The target was the ribosome maturation factor RimP from Clostridium: MRNNGLIEKLNKLALPIVEGSGFELYYLEYVKEAGENIFRVYIDSDKGITLDNCVKVSKAISDVLDVEDPISEEYNLEVSSPGVFRILYTEEHLSRYIDSPVLVNLNALINGKKKYEGVLKSFDQENLVLSIENNEVILPRSKVSAVSLNPSL

The starting design was a 93-residue minibinder: RSDIEIEIIIEYPESKPPKDKEIKKKEDKKDDGITRIRARLEGNRLKIRISSDDEDFDLEEVVDIINRIAKEFFGIDESAIEKVRFRIRRRKR

This is the structural model for those sequences.
Amino acid sequence: MRNNGLIEKLNKLALPIVEGSGFELYYLEYVKEAGENIFRVYIDSDKGITLDNCVKVSKAISDVLDVEDPISEEYNLEVSSPGVFRILYTEEHLSRYIDSPVLVNLNALINGKKKYEGVLKSFDQENLVLSIENNEVILPRSKVSAVSLNPSL
Amino acid sequence: RSDIEIEIIIEYPESKPPKDKEIKKKEDKKDDGITRIRARLEGNRLKIRISSDDEDFDLEEVVDIINRIAKEFFGIDESAIEKVRFRIRRRKR
């Protein structure tokens, strides 16, 4: 993404609002989907996230965006819960969910597969390590497109 | 001028055919400014779109509207909701 400076600014704006509302800022992104620009903010709580929570955070973020006006184009503001099948975007997320069942999507085939389901055992900067049927499987992070929780595994 | 789109992902969807419904074009005065409400249930996803000609309409009233639509028209109680996406269009002034 060519907008790293914008993302840093959006994080700086959103974090105090989300935390001040009593929630975790799980992740945020600025993306284009189906021809529309979307500023997406994922919020989380140990108690779960309700529609009312999303609306209230959206209003608070909107008030700051009206003042700061950091995005020069038309866009949609989205406030969302990450869900039980959440993507693990950061190393903090990966650390948090060690020993959890995950789905790993790849951007290239490894042993003829683009998806691996298993338990996340460890990671470093170069590799993810899964346990699949009690066997250790090592996946290079350079070929990983996404890691998400996979409850019911 | 404001478009609100809510996508609700349901933890335990009932097995039902897809349902698309235009719930209301408000003929009353523009107290809340809402001009159109459309809702679509497909699979485990309920998507509700609310259109308004009042950029200052009260977003907090939207919660009651959405919960009523989900329950009354689709039989979805708030406890069945697994994930919520609340999206609002930002327009340049």
């Amino acid at each position: 993404m060519r907008n790293n400076g914008l993302i840093e600014k959006l994080n700086k704006l959103a974090l105090p609002i989300v935390e001040g509302s009593g929630f975790e800022l799980y992740y945020l992104e600025y993306v284009k989907e189906a021809g529309e620009n979307i500023f997406r903010v994922y919020i989380d709580s140990d108690k779960g996230i309700t529609l009312d929570n999303c609306v209230k955070v959206s209003k608070a973020i909107s008030d700051v965006l009206d003042v700061e006006d950091p995005i020069s184009e038309e866009y949609n503001l989205e406030v969302s819960s990450p869900g039980v099948f959440r993507i693990l975007y950061t190393e903090e997320h990966l650390s948090r969910y060690i020993d959890s069942p995950v789905l790993v999507n790849l951007n290239a085939l490894i042993n003829g597969k683009k998806k691996y389901e298993g338990v996340l055992k460890s990671f470093d900067q170069e590799n993810l390590v899964l346990s699949i049927e009690n066997n250790e499987v090592i996946l290079p992070r350079s070929k990983v497109s996404a890691v998400s929780l996979n409850p019911s595994l | 001028r404001s478009d609100i789109e809510i996508e609700i992902i349901i933890e335990y969807p009932e097995s039902k055919p897809p349902k698309d419904k235009e719930i209301k074009k408000k003929e009353d005065k523009k107290d809340d400014g809402i001009t159109r409400i459309r809702a679509r249930l497909e699979g485990n996803r309920l998507k509700i779109r609310i259109s308004s000609d009042d950029e200052d309409f009260d977003l907090e009233e939207v919660v009651d509207i959405i919960n009523r639509i989900a329950k009354e028209f689709f039989g979805i109680d708030e406890s069945a909701i697994e994930k919520v996406r609340f999206r609002i269009r930002r327009r340049k002034r």

The site was the exposed edge of a RimP strand and the helix beside it. The binder's fifth strand paired with this edge through backbone hydrogen bonds to target Tyr75, Leu77, Val79 and Ser81, while its first helix lay against target Leu51, Asp52 and Val55. Acidic target residues, including Asp66 and Glu78, flanked the pairing.

All structures, and all verdicts on binding, came from computation rather than measurement. Each mutant was compared with the baseline, the best design up to that point.

## Glu78Lys/Phe86His

Glu78Lys/Phe86His was strongly disfavored by the calculation, which could not place the binder reliably. Binder Glu78, in a loop, had made no lasting target contact, whereas Phe86, on the pairing strand, had rested against target Val55 and Ser58. A smaller, more polar histidine probably suited that spot poorly, although the loop's charge reversal could have contributed. Both mutations were discarded.

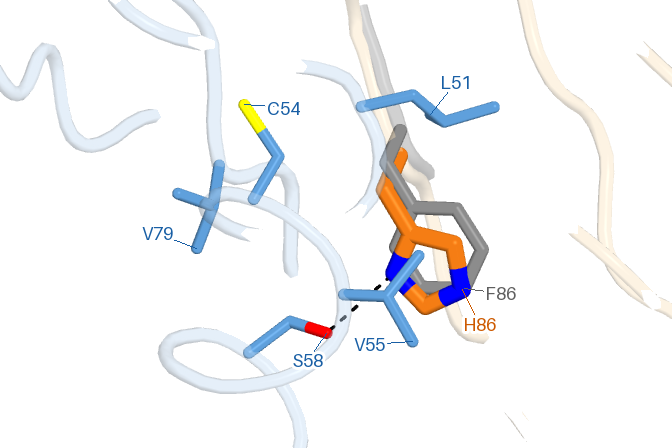
Phe86His near target Leu51, Val55, Ser58 and Val79, with the old side chain gray, the new one orange and target residues blue. In every panel, a dashed line is a polar contact in that particular model; some don't hold up in repeat predictions, and the text doesn't count them.

## Ile66Trp/Asn67Leu

Ile66Trp/Asn67Leu left predicted binding essentially unchanged. In the binder's first helix, tryptophan met target Leu51 as isoleucine had, and Leu67 gave up the asparagine's marginal contact with it. Binder Ile8 and Phe86 reached Leu51 while Val63 withdrew, suggesting that the extra bulk merely redistributed the hydrophobic packing. The baseline stood.

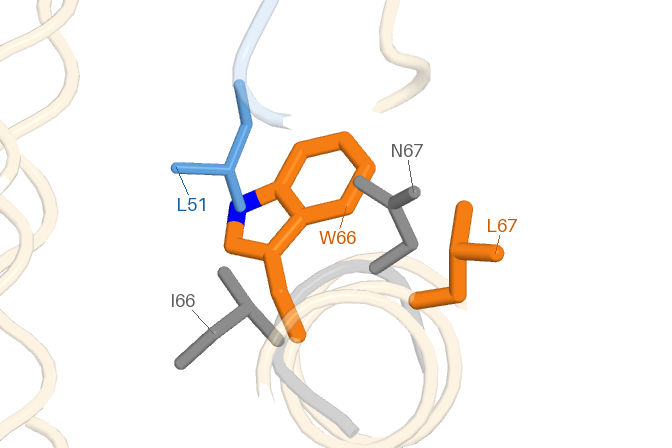
Ile66Trp/Asn67Leu beside target Leu51.

## Arg85Glu/Arg87Ser

The Arg85Glu/Arg87Ser mutant was predicted to bind more weakly and was dropped. Both arginines, on the pairing strand, had formed salt bridges with target Glu78. Now Glu85 put a negative charge beside it, and the short Ser87 no longer reached target Ile38 or Asn76. The arginines' attraction to Glu78 apparently outweighed any repulsion from nearby target Arg40.

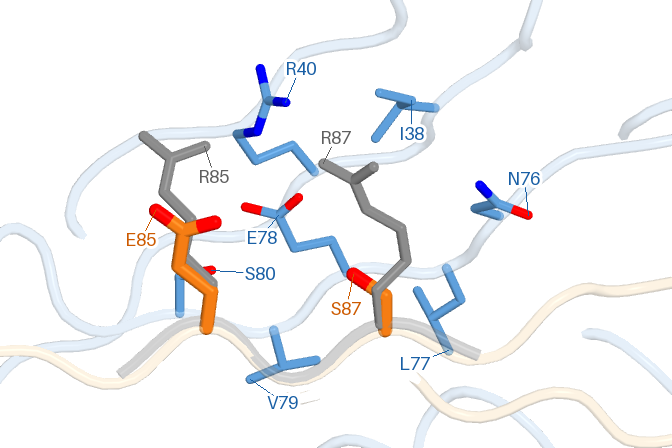
Arg85Glu/Arg87Ser with target Ile38, Arg40, Asn76, Glu78 and Ser80.

## Ile8Val/Glu82Leu

Ile8Val/Glu82Leu was predicted to bind more tightly and became the baseline. At the start of the pairing strand, Glu82 had hydrogen-bonded to the backbone of target Val84. Leu82 made a backbone-to-backbone bond there instead and nestled against target Val84 and Leu153, nonpolar neighbors that plausibly suit leucine better than a charge.

On the binder's first strand, Val8 touched target Leu51, which Ile8 had not done consistently. Binder Phe86 also reached Leu51, and Glu60 gained a salt bridge to target Lys59. Neither mutation could be credited alone.

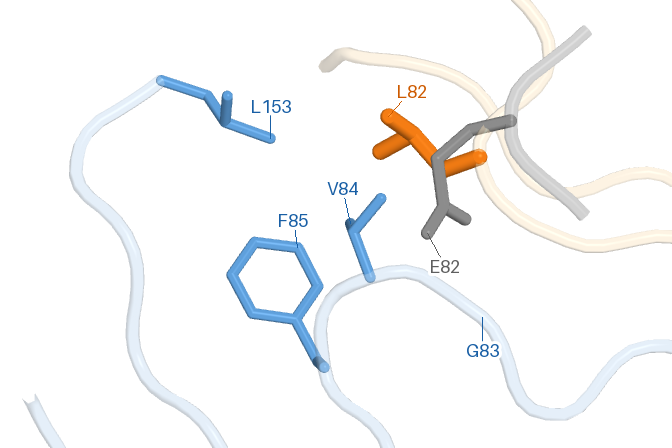
Glu82Leu among target Gly83, Val84, Phe85 and Leu153.

## Pro18Glu/Lys83Met

The calculation favored Pro18Glu/Lys83Met, and both mutations were carried forward. Binder loop position 18 had no persistent target contact before or after. On the pairing strand, Lys83 had touched target Ser81, Pro82 and Gly83; methionine retained only Gly83, while neighboring binder Val84 gained target Ile49. An uncharged side chain may sit more comfortably against this loop, but the contacts did not clearly explain the gain.

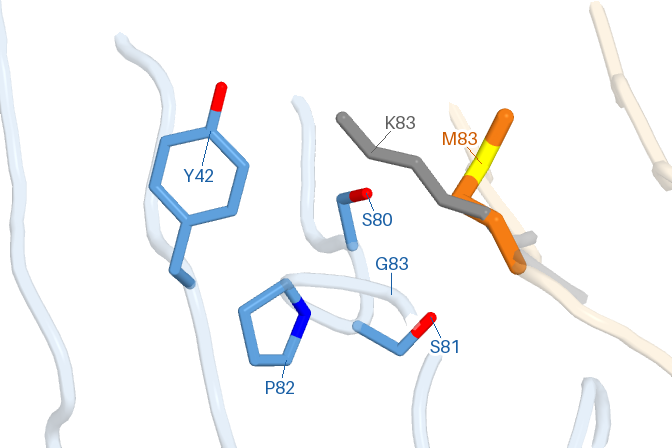
Lys83Met near target Tyr42, Ser81, Pro82 and Gly83.

## Arg87Pro/Ile88Asn

With Arg87Pro/Ile88Asn, predicted binding was far weaker and no dependable complex emerged, so the baseline stayed. Binder Arg87 had formed a salt bridge with target Glu78, and the backbone of Ile88 had paired with target Leu77. Proline lacks an amide hydrogen and fits strands badly, and asparagine favors them less than isoleucine does, so the pairing strand itself was probably disrupted.

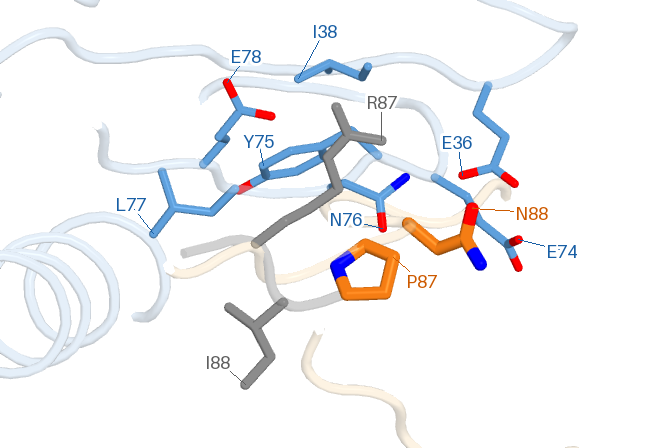
Arg87Pro/Ile88Asn laid onto the earlier design's pose, near target Ile38, Asn76, Leu77 and Glu78.

## Ile10Phe/Arg90Lys

Ile10Phe/Arg90Lys was disfavored and set aside. Phe10, on the binder's first strand, made a new contact with target Leu51. At the far end of the pairing strand, Lys90 preserved the arginine's salt bridge to target Asp66 and its backbone pairing with target Tyr75, but traded a further hydrogen bond to Tyr75 for one to target Ser62. These modest changes offered no obvious cause, though the ring may have crowded its surroundings.

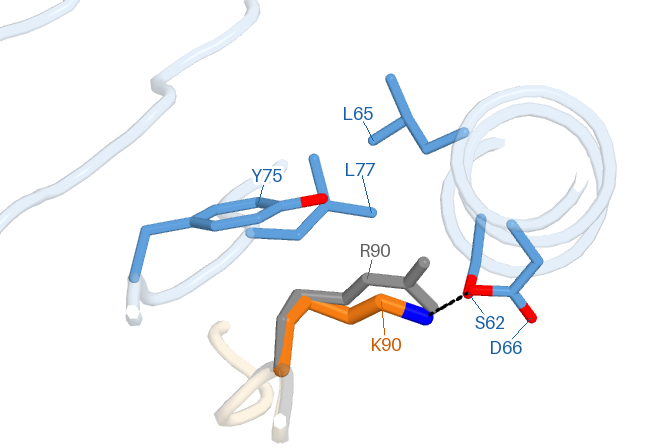
Arg90Lys with target Ser62, Leu65, Asp66, Tyr75 and Leu77.

## Val62Gln/Leu82Tyr

Weaker binding was predicted for Val62Gln/Leu82Tyr, which was not kept. Binder Tyr82 maintained the backbone bond to target Val84 but leaned on target Phe85 in place of Leu153. In the binder's helix, Gln62 lost the valine's faint contact with target Leu51. Either a poorer fit for the aromatic ring or a polar group near the hydrophobic patch could have been responsible.

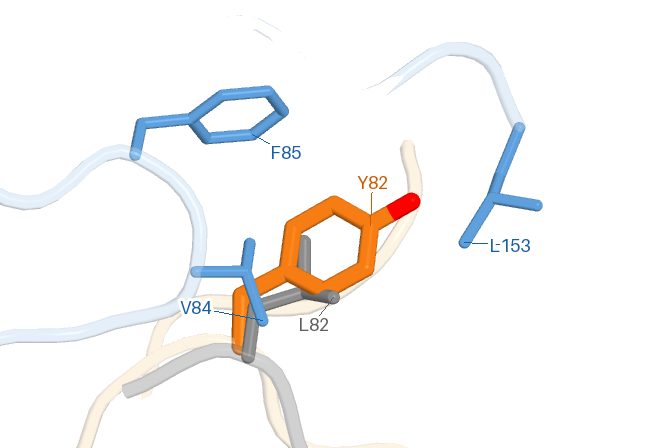
Leu82Tyr beside target Val84, Phe85 and Leu153.

## Ile76Leu/Arg90Lys

Ile76Leu/Arg90Lys was predicted to bind about as well as the baseline and did not replace it. Binder loop position 76 made no sustained target contact with either side chain. Lys90 again formed a salt bridge with target Asp66 and lay along target Tyr75 and Leu77. Lysine thus seemed an adequate substitute for arginine, pointing to Phe10 as the likelier liability in Ile10Phe/Arg90Lys.

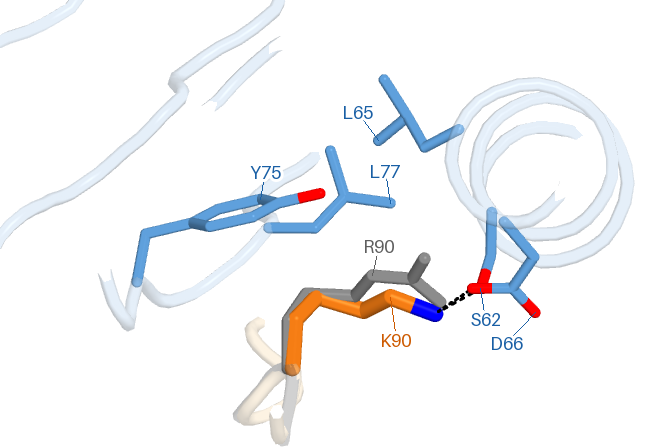
Arg90Lys among target Ser62, Asp66, Tyr75 and Leu77.

## Glu60Asp/Arg89Lys

The calculation was indifferent to Glu60Asp/Arg89Lys, and the baseline was retained. Despite its shorter reach, Asp60 in the binder's helix still formed the salt bridge to target Lys59. On the pairing strand, Lys89 only grazed target Tyr75 and Asn76, much as the arginine had. Conserving both charges evidently preserved the local chemistry.

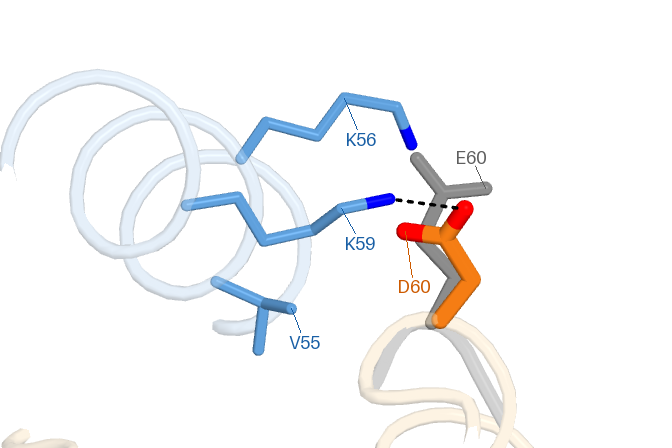
Glu60Asp near target Val55, Lys56 and Lys59.

## Val8Ile/Arg90Ala

Val8Ile/Arg90Ala was predicted to bind much more weakly and was rejected. Alanine at binder position 90 lost the salt bridge to target Asp66, the hydrogen bonds to target Tyr75 and the packing against target Ser62 and Leu77. Restoring Ile8 removed a contact with target Leu51, and binder Glu60 parted from target Lys59. Losing the long basic side chain was probably the main cost, though it was not isolated.

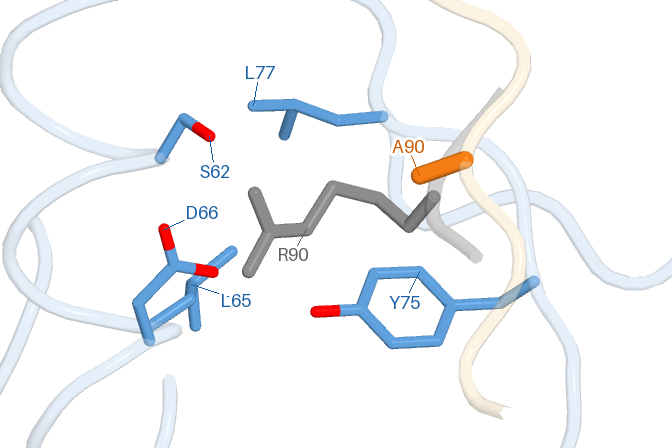
Arg90Ala facing target Ser62, Asp66, Tyr75 and Leu77.

## Glu60Lys/Met83Glu

A large drop in predicted binding ruled out Glu60Lys/Met83Glu. Binder Lys60 could not form the salt bridge to target Lys59 and was likely repelled by it. Binder Glu83 still touched target Gly83, but its neighbor Val84 lost target Ile49. With the earlier lysine at position 83, this hinted that either charge is less welcome there than methionine, although both comparisons involved a second mutation.

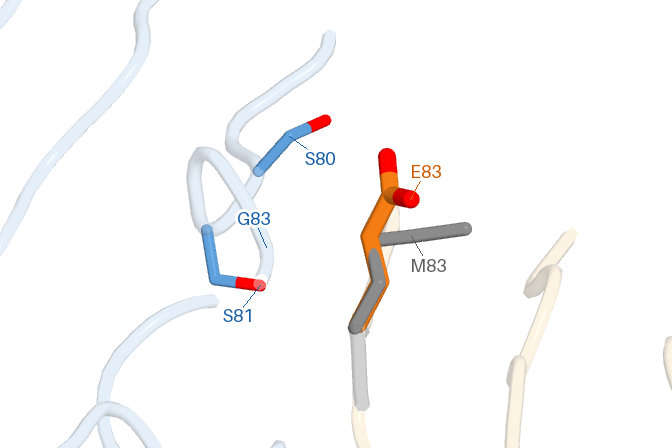
Met83Glu beside target Ser80, Ser81 and Gly83.

## Ile66Met/Arg85Glu

Ile66Met/Arg85Glu was heavily disfavored and went no further. The binder shifted on the target: Met66 lost the isoleucine's contact with target Leu51, and Glu85, without the salt bridge to target Glu78, only brushed target Ser81. Binder Leu82 also lost its backbone bond to target Val84. Both mutants carrying Glu85 had now fallen behind, consistent with repulsion from Glu78.

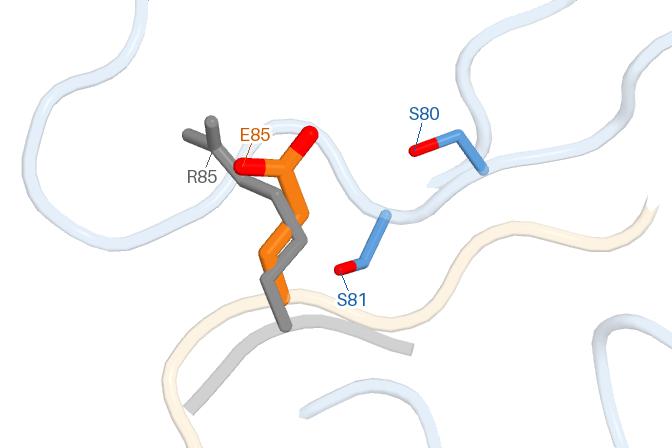
Arg85Glu near target Ser80 and Ser81, with the old binder laid onto the new pose.

## Val8Leu/Leu82Val

For Val8Leu/Leu82Val, the calculation predicted far weaker binding, and the baseline held. Binder Val82 no longer reached target Leu153 and lost the backbone bond to target Val84. Binder Leu8 and Phe86 both lacked the former contact with target Leu51. Hydrophobicity alone was seemingly insufficient: valine may be too short at position 82, and leucine the wrong shape at position 8.

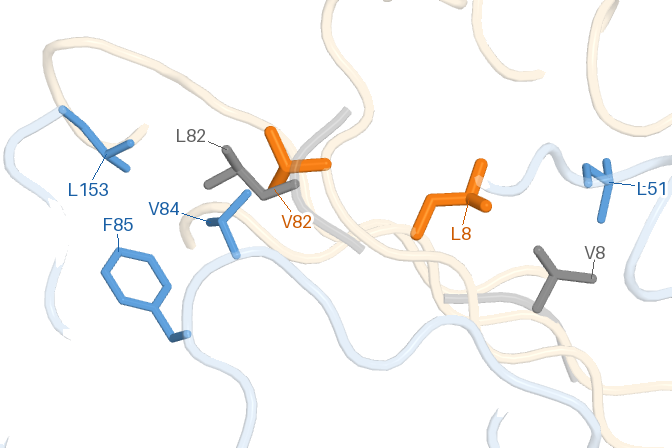
Val8Leu/Leu82Val with target Leu51, Val84, Phe85 and Leu153.

## Phe86Trp/Arg90Leu

Phe86Trp/Arg90Leu lowered predicted affinity and was not adopted. Binder Trp86 kept the phenylalanine's contacts with target Leu51 and Val55 and hydrogen-bonded to target Ser58, so the larger ring seemed to fit. Leu90, however, made no stable target contact, and binder Lys92 lost its salt bridge to target Asp69. Loosening at this end of the strand was the likelier cause.

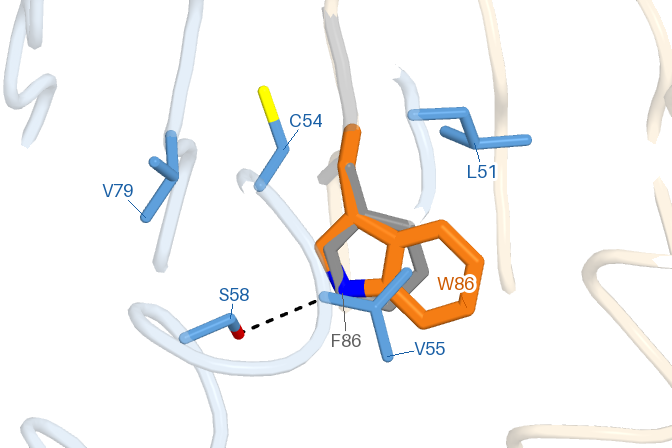
Phe86Trp among target Leu51, Cys54, Val55, Ser58 and Val79.

## Arg85Tyr/Arg90His

The Arg85Tyr/Arg90His mutant was expected to bind much more weakly and was discarded. Binder Tyr85 still lay against target Glu78 and Ser80, and His90 kept the backbone pairing with target Tyr75 while hydrogen-bonding to target Ser62. Yet the salt bridges to target Glu78 and Asp66 were gone, as was that between binder Glu60 and target Lys59. Packing and hydrogen bonds apparently could not replace charge pairing.

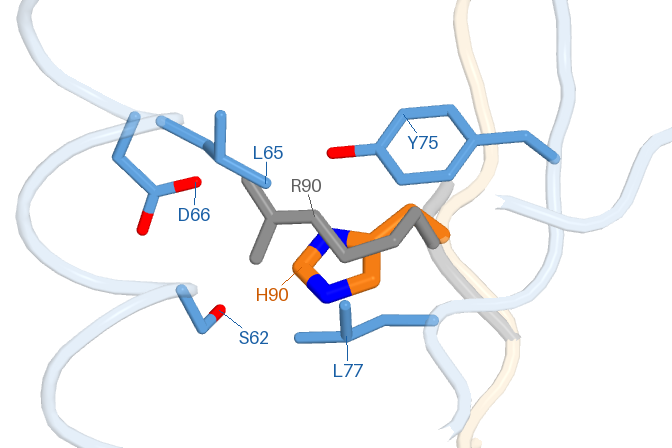
Arg90His with target Ser62, Asp66, Tyr75 and Leu77.

## The final design

The best design carried Ile8Val/Pro18Glu/Glu82Leu/Lys83Met. Its interface was modelled with confidence, and it was predicted to bind more tightly than the starting design.

Its sequence was: RSDIEIEVIIEYPESKPEKDKEIKKKEDKKDDGITRIRARLEGNRLKIRISSDDEDFDLEEVVDIINRIAKEFFGIDESAILMVRFRIRRRKR

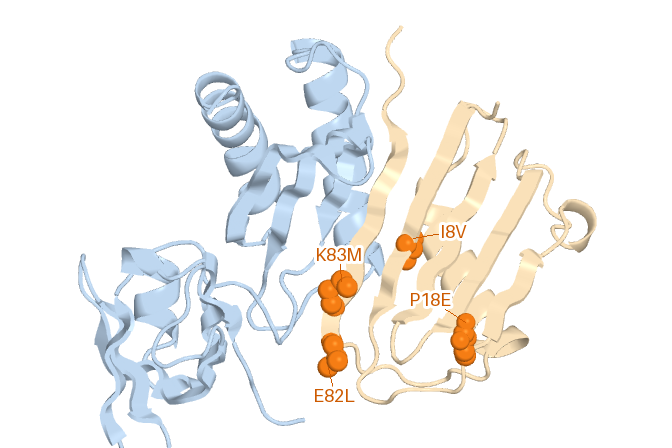
The final complex, with RimP pale blue, the binder pale orange and the side chains that differ from the start as orange spheres.

The predictions favored an intact binder strand from position 82 to 90, paired with RimP's strand edge and flanked by matching charges. These were arginines at binder positions 85 and 87 for target Glu78, arginine or lysine at 90 for target Asp66, and glutamate or aspartate at 60 for target Lys59.

They also favored a well-fitted hydrophobic surface. Binder Val8, Val63, Ile66, Val84 and Phe86 surrounded target Leu51, with tryptophan apparently tolerated at 66 and perhaps at 86. Leu82 reached target Val84 and Leu153, with uncharged Met83 next to it.

Because mutations came in pairs, individual preferences remained inferences. The calculations argued against strand-disrupting residues at binder positions 87 and 88, histidine at 86, an acid at 85, a base at 60, valine or tyrosine at 82, and removing the positive charge at 90.